# Substitutions in a helical minibinder against a C1q domain-containing protein

A site built largely from β-strands poses a problem of mixed chemistry: a binder must cover exposed nonpolar side chains while accommodating the charges, hydroxyls and backbone groups beside them. The site here belonged to a C1q domain-containing protein from an unclassified Picosynechococcus, and the binder was a helical protein of 63 residues.

Target sequence: MLRGLIKPDGTIYSGSGFTSRKISTGLYEITFSTRFADHPAVIATQDFPNTVNSSGGDTRDNAVVVDISQRKCRIKCGGGSGSASDRYFSFLAIGLR

Starting design: SWMEELKRMVREAFRYMKAEWGLTEAQIARMLEQLIRQMGFSPEEEREFREFARELLRELFGH

Predicted complex (target, then binder):
Amino acid sequence: MLRGLIKPDGTIYSGSGFTSRKISTGLYEITFSTRFADHPAVIATQDFPNTVNSSGGDTRDNAVVVDISQRKCRIKCGGGSGSASDRYFSFLAIGLR
Amino acid sequence: SWMEELKRMVREAFRYMKAEWGLTEAQIARMLEQLIRQMGFSPEEEREFREFARELLRELFGH
Repeated sequence: MLRGLIKPDGTIYSGSGFTSRKISTGLYEITFSTRFADHPAVIATQDFPNTVNSSGGDTRDNAVVVDISQRKCRIKCGGGSGSASDRYFSFLAIGLR
Repeated sequence: SWMEELKRMVREAFRYMKAEWGLTEAQIARMLEQLIRQMGFSPEEEREFREFARELLRELFGH
């Protein structure tokens, strides 16, 4: 199991066992330091520290998992309009079985 | 069992993420829902995990 919090520029705010980079605006690649034995579950959410309003974010903001493999995943962050946007996000990667 | 190990890992992760990263109830609920969609649970496993998810949200946010 891996957990991480990623900064808008693609660098790691918190978490270990992976590396992270920004590929393009709002698009991030997380590379697992150790391959999962099977295709993992990957879930992500945009985080409170970089939200667009005082109540902890716009509910229309979203982090979409767009690719998952045993070695890496990609997360795409968007704003309230649906446009790709650089954001803080958290993720969780869990081996299935 | 595999389900009990999964629950343990998920509880630890969300306790940490709430405490250290400040994830809200809405965010954690959404993440739990997405996890359920990806795990390929049987109907019985899904019911069991959804009960666990409700209990976890109550633990973390006092409902």

All structures were modelled rather than measured, so every effect on binding is a prediction.

Initially, binder helix 1 lay against target M1, R3 and L92, with W21 hydrogen-bonded to target S14, while helix 2 followed the strand containing target A41, I43 and T45. In each round a script made substitutions in the parent, the best design up to that point. Residues belong to the binder unless marked as the target's.

## Round 1: E45->L

Where E45->L was made, predicted affinity fell. E45, in helix 3, had formed a salt bridge with target R97, whereas the uncharged leucine found no stable partner. W2 also lost contact with that arginine, suggesting that this end of the interface had loosened. The parent was kept.

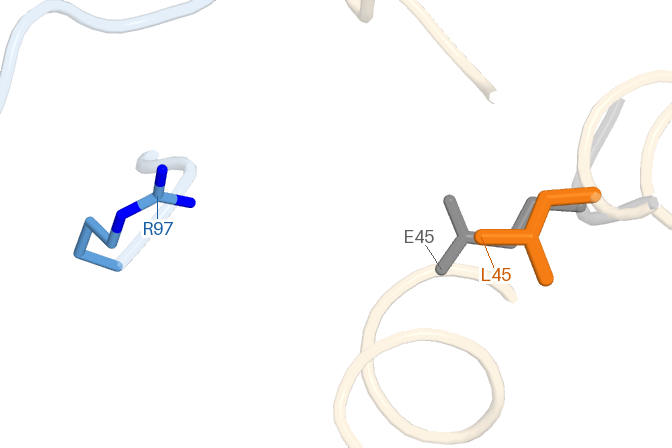
E45->L near target R97, with the old side chain in gray, the new one in orange and the target in blue. These views use one predicted model apiece and draw its polar contacts as dashes; the discussion ignores those that don't recur across predictions.

## Round 2: M9->E, A19->R, W21->F, L32->F

Due to M9->E, A19->R, W21->F and L32->F, the modelled interaction was undermined, and the set was dropped. W21 had rested against target R3, G4, L5, S14 and S90. Phenylalanine, lacking the indole NH, lost the hydrogen bond and met target L5 and Y13, a plausible cause of the decline. Y16 left target R3 to bond with target S14, and M17 gained target S90 and L92, apparently without compensating. E9 still met target M1, while positions 19 and 32 stayed off the interface.

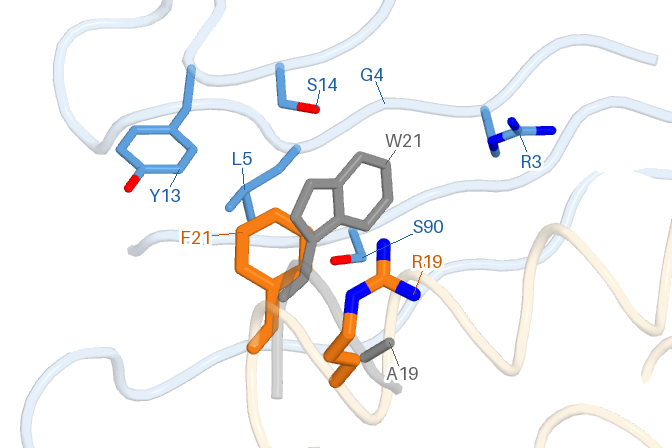
W21->F and A19->R, with target R3, G4, L5, Y13, S14 and S90.

## Round 3: V10->L, Y16->R, L23->F, L35->H

For the variant with V10->L, Y16->R, L23->F and L35->H, predicted binding deteriorated sharply, and the parent stood. The variant could not be placed reliably on the target. L35, in helix 2, had covered target I43 and I94, which may poorly accommodate a polar histidine. Arginine at position 16 might also have repelled target R3.

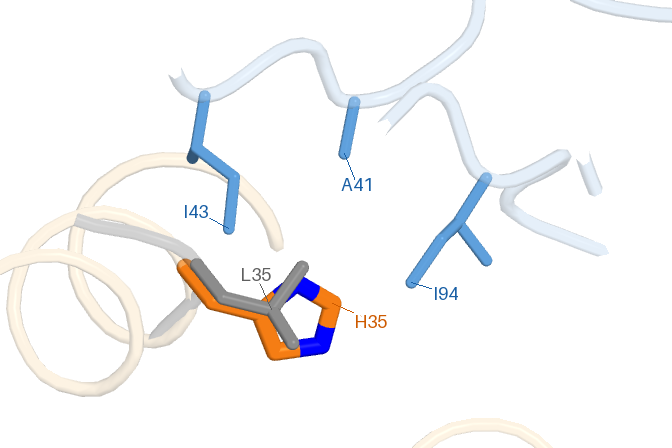
L35->H laid onto the parent's pose, with target A41, I43 and I94.

## Round 4: F14->L

Per the model, F14->L probably did not alter affinity, and it was not adopted. The ring of F14, in helix 1, had leaned on target L92, which the smaller leucine only grazed. An aromatic side chain therefore seemed dispensable here.

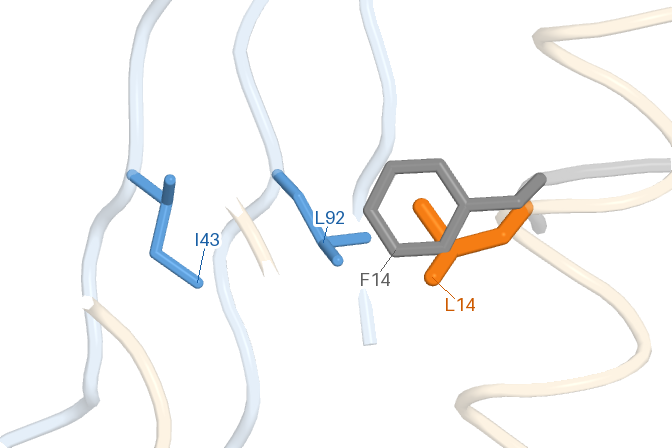
F14->L beside target I43 and L92.

## Round 5: W2->M

For W2->M, the computed verdict was an equivalent binder, leaving the parent in place. Near the start of helix 1, tryptophan had lain against target R97, whereas methionine settled on target L96. Q27 also gained contact with target T45. The old and new arrangements were apparently of similar value.

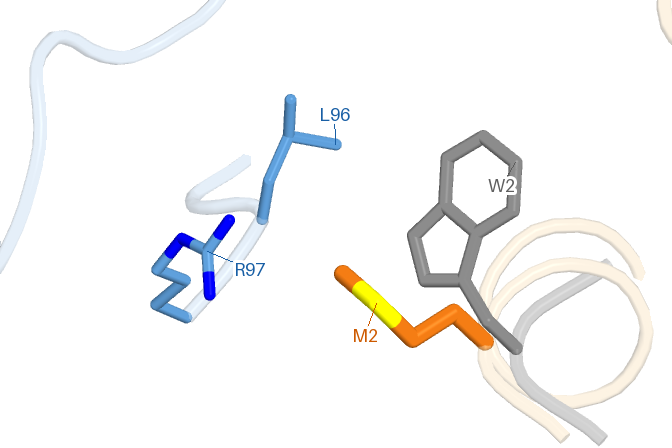
W2->M beside target L96 and R97.

## Round 6: W2->M, E5->R, M9->Q, Y16->L

Where W2->M, E5->R, M9->Q and Y16->L were combined, predicted affinity climbed, and the variant became the parent. Along helix 1, Q9 and L16 retained their predecessors' contacts with target M1 and R3, respectively. M2 brushed target L96, and R5 came just within reach of target G95, L96 and R97.

E20 gained a salt bridge with target R3, perhaps because leucine left more room than tyrosine. The bridge from E45 to target R97 disappeared, so it was not essential in this setting. No single substitution could be credited.

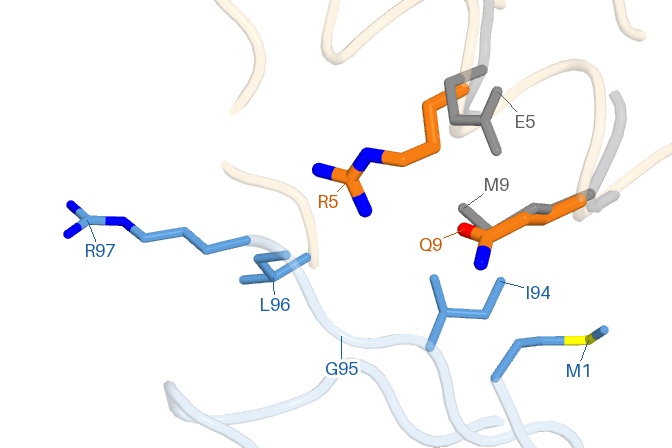
M9->Q and E5->R, with target M1, I94, G95, L96 and R97.

## Round 7: F14->L

With F14->L made in the new parent, the modelled interaction was essentially undisturbed. Leucine again reduced the contact with target L92 to a light touch, supporting the inference that a smaller nonpolar side chain sufficed. The parent retained F14.

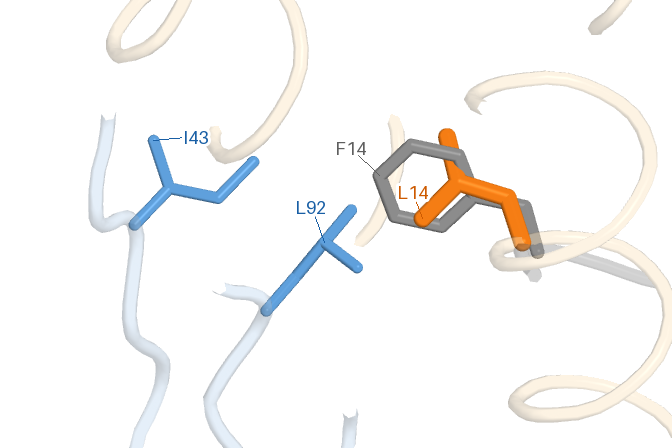
F14->L with target I43 and L92.

## Round 8: R5->E, L6->F, L16->F, E20->N

For the variant with R5->E, L6->F, L16->F and E20->N, binding was predicted to deteriorate, and the set was discarded. Neutral N20 could not maintain the salt bridge to target R3, and E5 lost the arginine's loose association with the target's C-terminus. The phenylalanines at positions 6 and 16 still met target I94 and R3, respectively. The missing bridge offered the simplest explanation, although added bulk may have contributed.

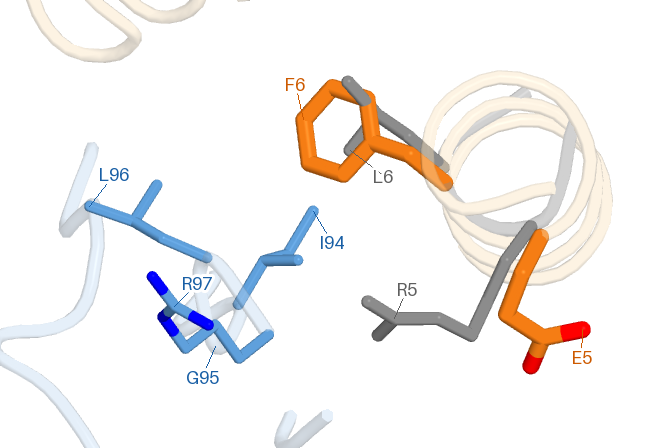
L6->F and R5->E, with target I94, G95, L96 and R97.

## Round 9: V10->E, L16->F, M17->A, M31->Q

Per the model, V10->E, L16->F, M17->A and M31->Q greatly lowered affinity, and none was kept. No dependable binding mode emerged. In the parent, M31 of helix 2 had spanned target I43, A44 and T45, and V10 had bordered target I94, so an amide and a carboxylate may have been costly to bury there. Positions 16 and 17, both against target R3, also changed shape.

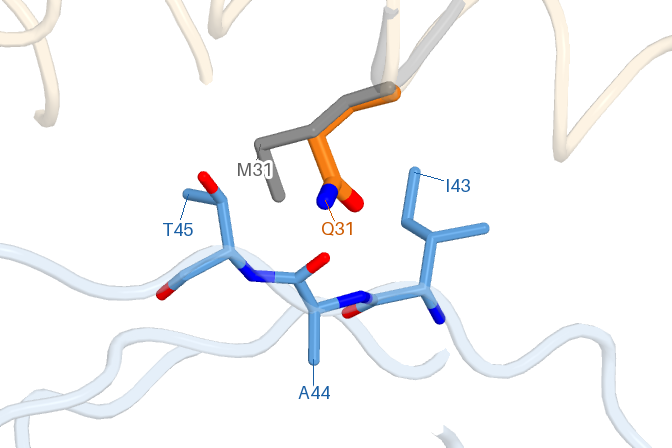
M31->Q laid onto the parent's pose, with target I43, A44 and T45.

## Round 10: L6->T, R30->M, L35->I, M39->A

The computed verdict on L6->T, R30->M, L35->I and M39->A was a severely impaired binder of uncertain placement, so the parent stayed. L6, L35 and M39 had together covered target I43, I94 and L96, while R30 had no lasting contact. Shorter or β-branched replacements probably fitted this hydrophobic patch less well, and β-branching also tends to destabilize helices.

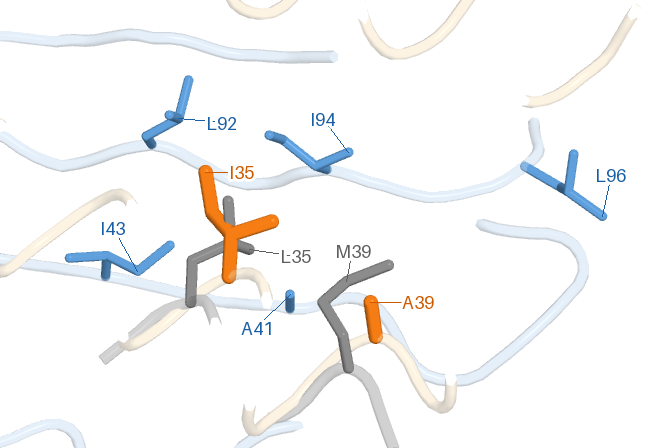
L35->I and M39->A, with target A41, I43, L92, I94 and L96.

## Round 11: M2->A, L6->F, Q9->D, L16->I

Where M2->A, L6->F, Q9->D and L16->I were made, predicted affinity dropped steeply, and the variant was set aside. A2 no longer reached target L96, and the shorter, charged D9 only skimmed target M1. F6 and I16 remained against target I94 and R3, respectively. These modest changes did not explain the size of the decline.

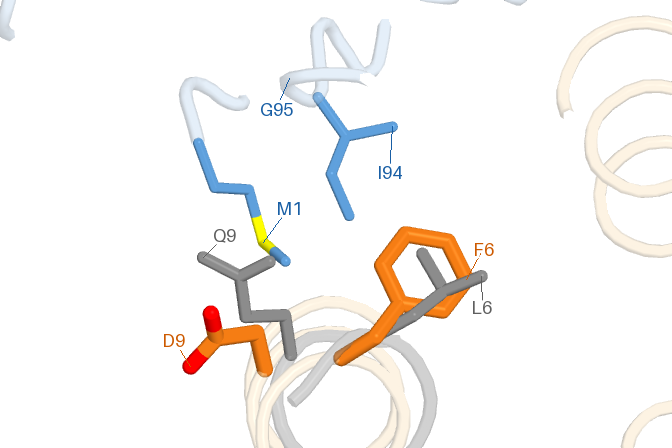
Q9->D and L6->F, with target M1, I94 and G95.

## Round 12: V10->A, F14->L, Q38->I, E51->R

Due to V10->A, F14->L, Q38->I and E51->R, the modelled interaction was reinforced, and all were carried forward. In helix 2, I38 gave up the glutamine's hydrogen bond to the backbone of target V42 but stayed on target A41, whose methyl group plausibly suited a nonpolar partner. A10 remained at the margin of target I94, L14 sat against target L92, and R51 in helix 3 was uninvolved.

R5 and Q9 gained contacts with target L96 and I94, respectively. Smaller residues may have let helix 1 settle closer, though the contributions could not be separated.

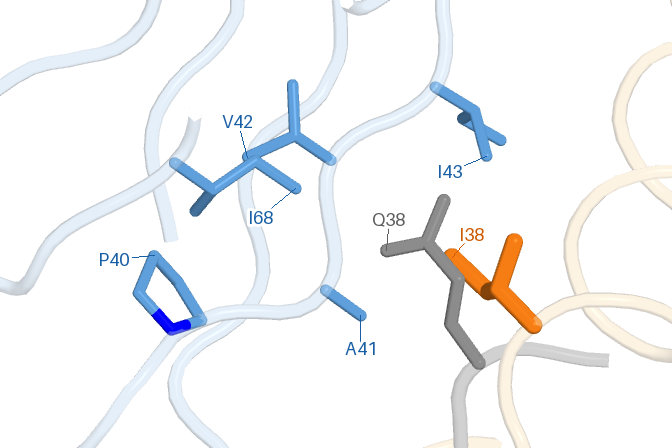
Q38->I with target P40, A41, V42, I43 and I68.

## Round 13: L6->I, L16->F, L23->D, L35->V

For the variant with L6->I, L16->F, L23->D and L35->V, computed binding deteriorated markedly, and the parent was retained. The complex was too uncertain to assign contacts. L6 and L35 had rested on target I94 and I43, respectively, where β-branched side chains may have fitted poorly. D23 also put a charge in the loop that had skirted target T45 and S90.

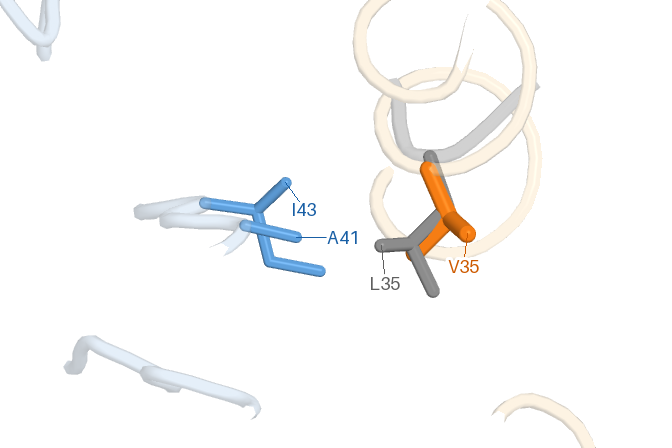
L35->V laid onto the parent's pose, with target A41 and I43.

## Round 14: E12->V, W21->V, L35->V, I38->E

Per the model, E12->V, W21->V, L35->V and I38->E lowered affinity drastically, and the set was dropped. The binder's orientation was unresolved. Valine could offer neither the broad surface of W21 nor its hydrogen bond to target S14. Helix 2 probably suffered too, with a shorter side chain facing target I43 and a charge facing target A41.

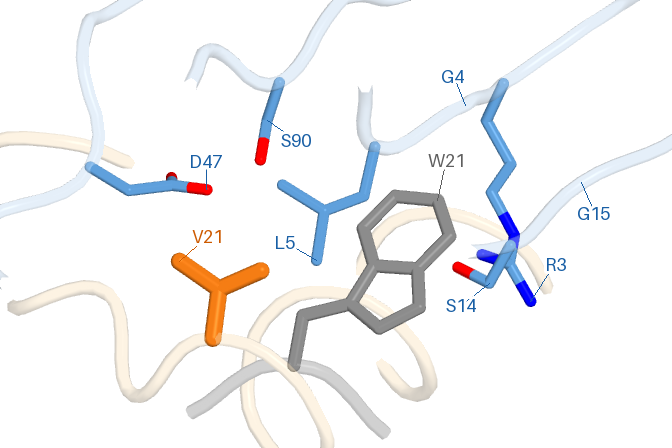
W21->V with target R3, G4, L5, S14 and S90.

## Round 15: E12->D, W21->F, A26->T, I38->T

For E12->D, W21->F, A26->T and I38->T, the predicted verdict was a greatly impaired binder, which was not kept. F21 still lay against target R3, G4, L5 and S14, but without the hydrogen bond. D12 lost target M1, T38 lost target A41, and L14 parted from target L92, while position 26 remained uninvolved. Losses on both helices probably added up.

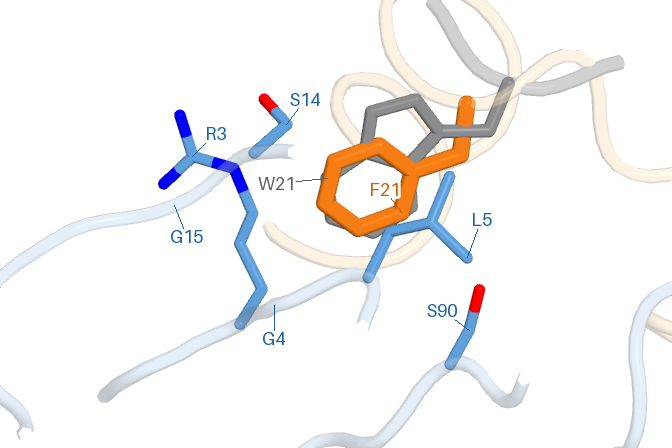
W21->F with target R3, G4, L5, S14, G15 and S90.

## Round 16: A13->G

Where A13->G was made, predicted affinity rose, giving a new parent. Alanine in helix 1 had pressed against target M1 and L92, whereas glycine only grazed these and target R3. Meanwhile Q9 gained a hydrogen bond to the backbone of target G95, M17 reached target S90, and M2 replaced R5 in packing against target L96. Glycine usually costs helix stability, but removing the methyl group may have let the surrounding side chains seat better.

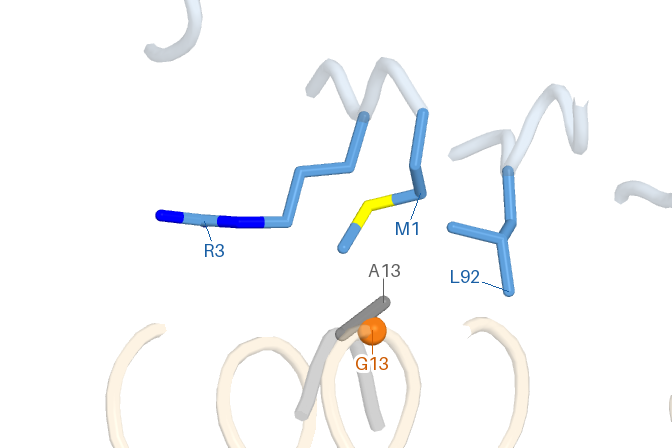
A13->G with target M1, R3 and L92.

## Round 17: E12->G, L14->H, L16->I, Q34->N

Due to E12->G, L14->H, L16->I and Q34->N, the modelled interaction was severely undermined, and the parent stood. No reliable complex was obtained. Q34, in helix 2, had lain on target I43 and hydrogen-bonded to the backbone of target A44, which asparagine might not reach. H14 replaced the nonpolar partner of target L92, and consecutive glycines may have weakened helix 1.

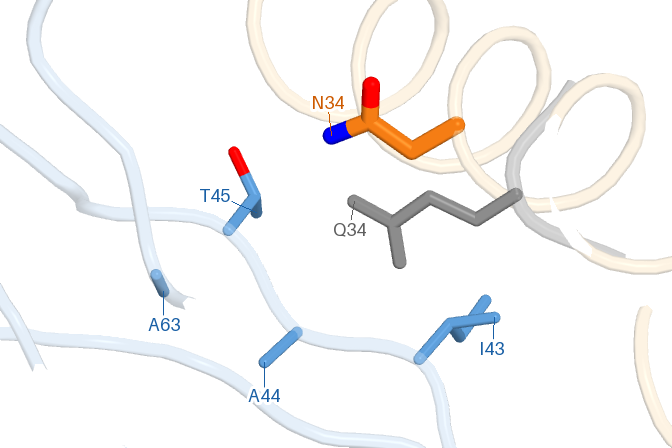
Q34->N with target I43, A44, T45 and A63.

## Round 18: L14->T, E20->L, M31->L, M39->K

For the variant with L14->T, E20->L, M31->L and M39->K, expected binding deteriorated greatly, and it was discarded. Its position on the target was poorly defined. L20 could not form the salt bridge to target R3, while T14 and K39 offered polar groups to target L92 and L96, respectively. Branched L31 may also have followed target I43, A44 and T45 less closely than flexible methionine.

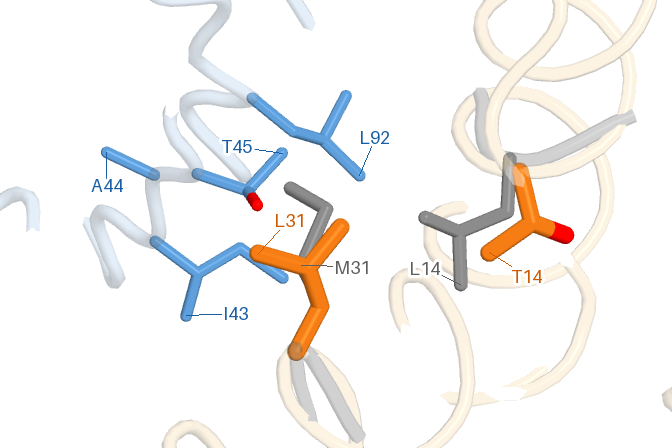
M31->L and L14->T laid onto the parent's pose, with target I43, A44, T45 and L92.

## The final design

The best design came from round 16 and was predicted to bind far better than the start. It carried W2->M, E5->R, M9->Q, V10->A, A13->G, F14->L, Y16->L, Q38->I and E51->R, and its interface was modelled with confidence.

Final sequence: SMMERLKRQAREGLRLMKAEWGLTEAQIARMLEQLIRIMGFSPEEEREFRRFARELLRELFGH

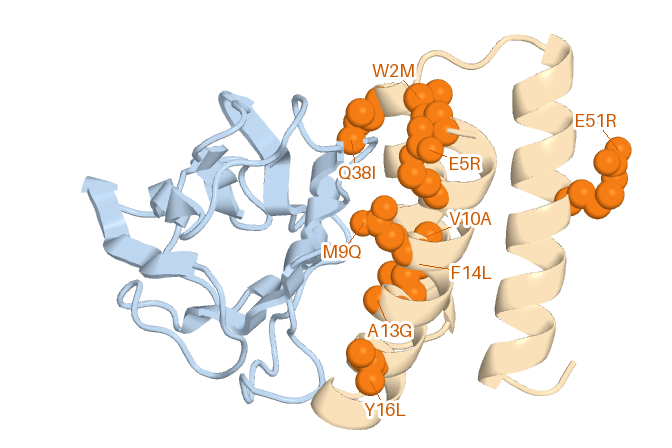
The final complex, with the target in pale blue, the binder in pale orange and side chains that differ from the start as orange spheres.

## What the predictions favored

The predictions favored nonpolar cover over the target's strands and C-terminal loop: L6 and L35 on target I94, M31 and L35 on target I43, leucine or phenylalanine at position 14 on target L92, I38 on target A41, and M2 and M39 on target L96. Glycine was preferred to alanine at position 13, the only gain traced to a single substitution.

Around this core, they favored tryptophan at position 21 for its broad ring and hydrogen bond to target S14, and L16, M17 and acidic E20 around target R3. R5, Q9, Q27 and Q34 supplied long polar side chains that bonded to the target's backbone.

The models argued against replacing W21, removing the charge of E20, placing β-branched residues or phenylalanine at positions 6 and 16, putting β-branched residues at position 35, and introducing polar residues at positions 14, 31, 35 and 39. These cautions remain inferences, because each such change was made alongside others.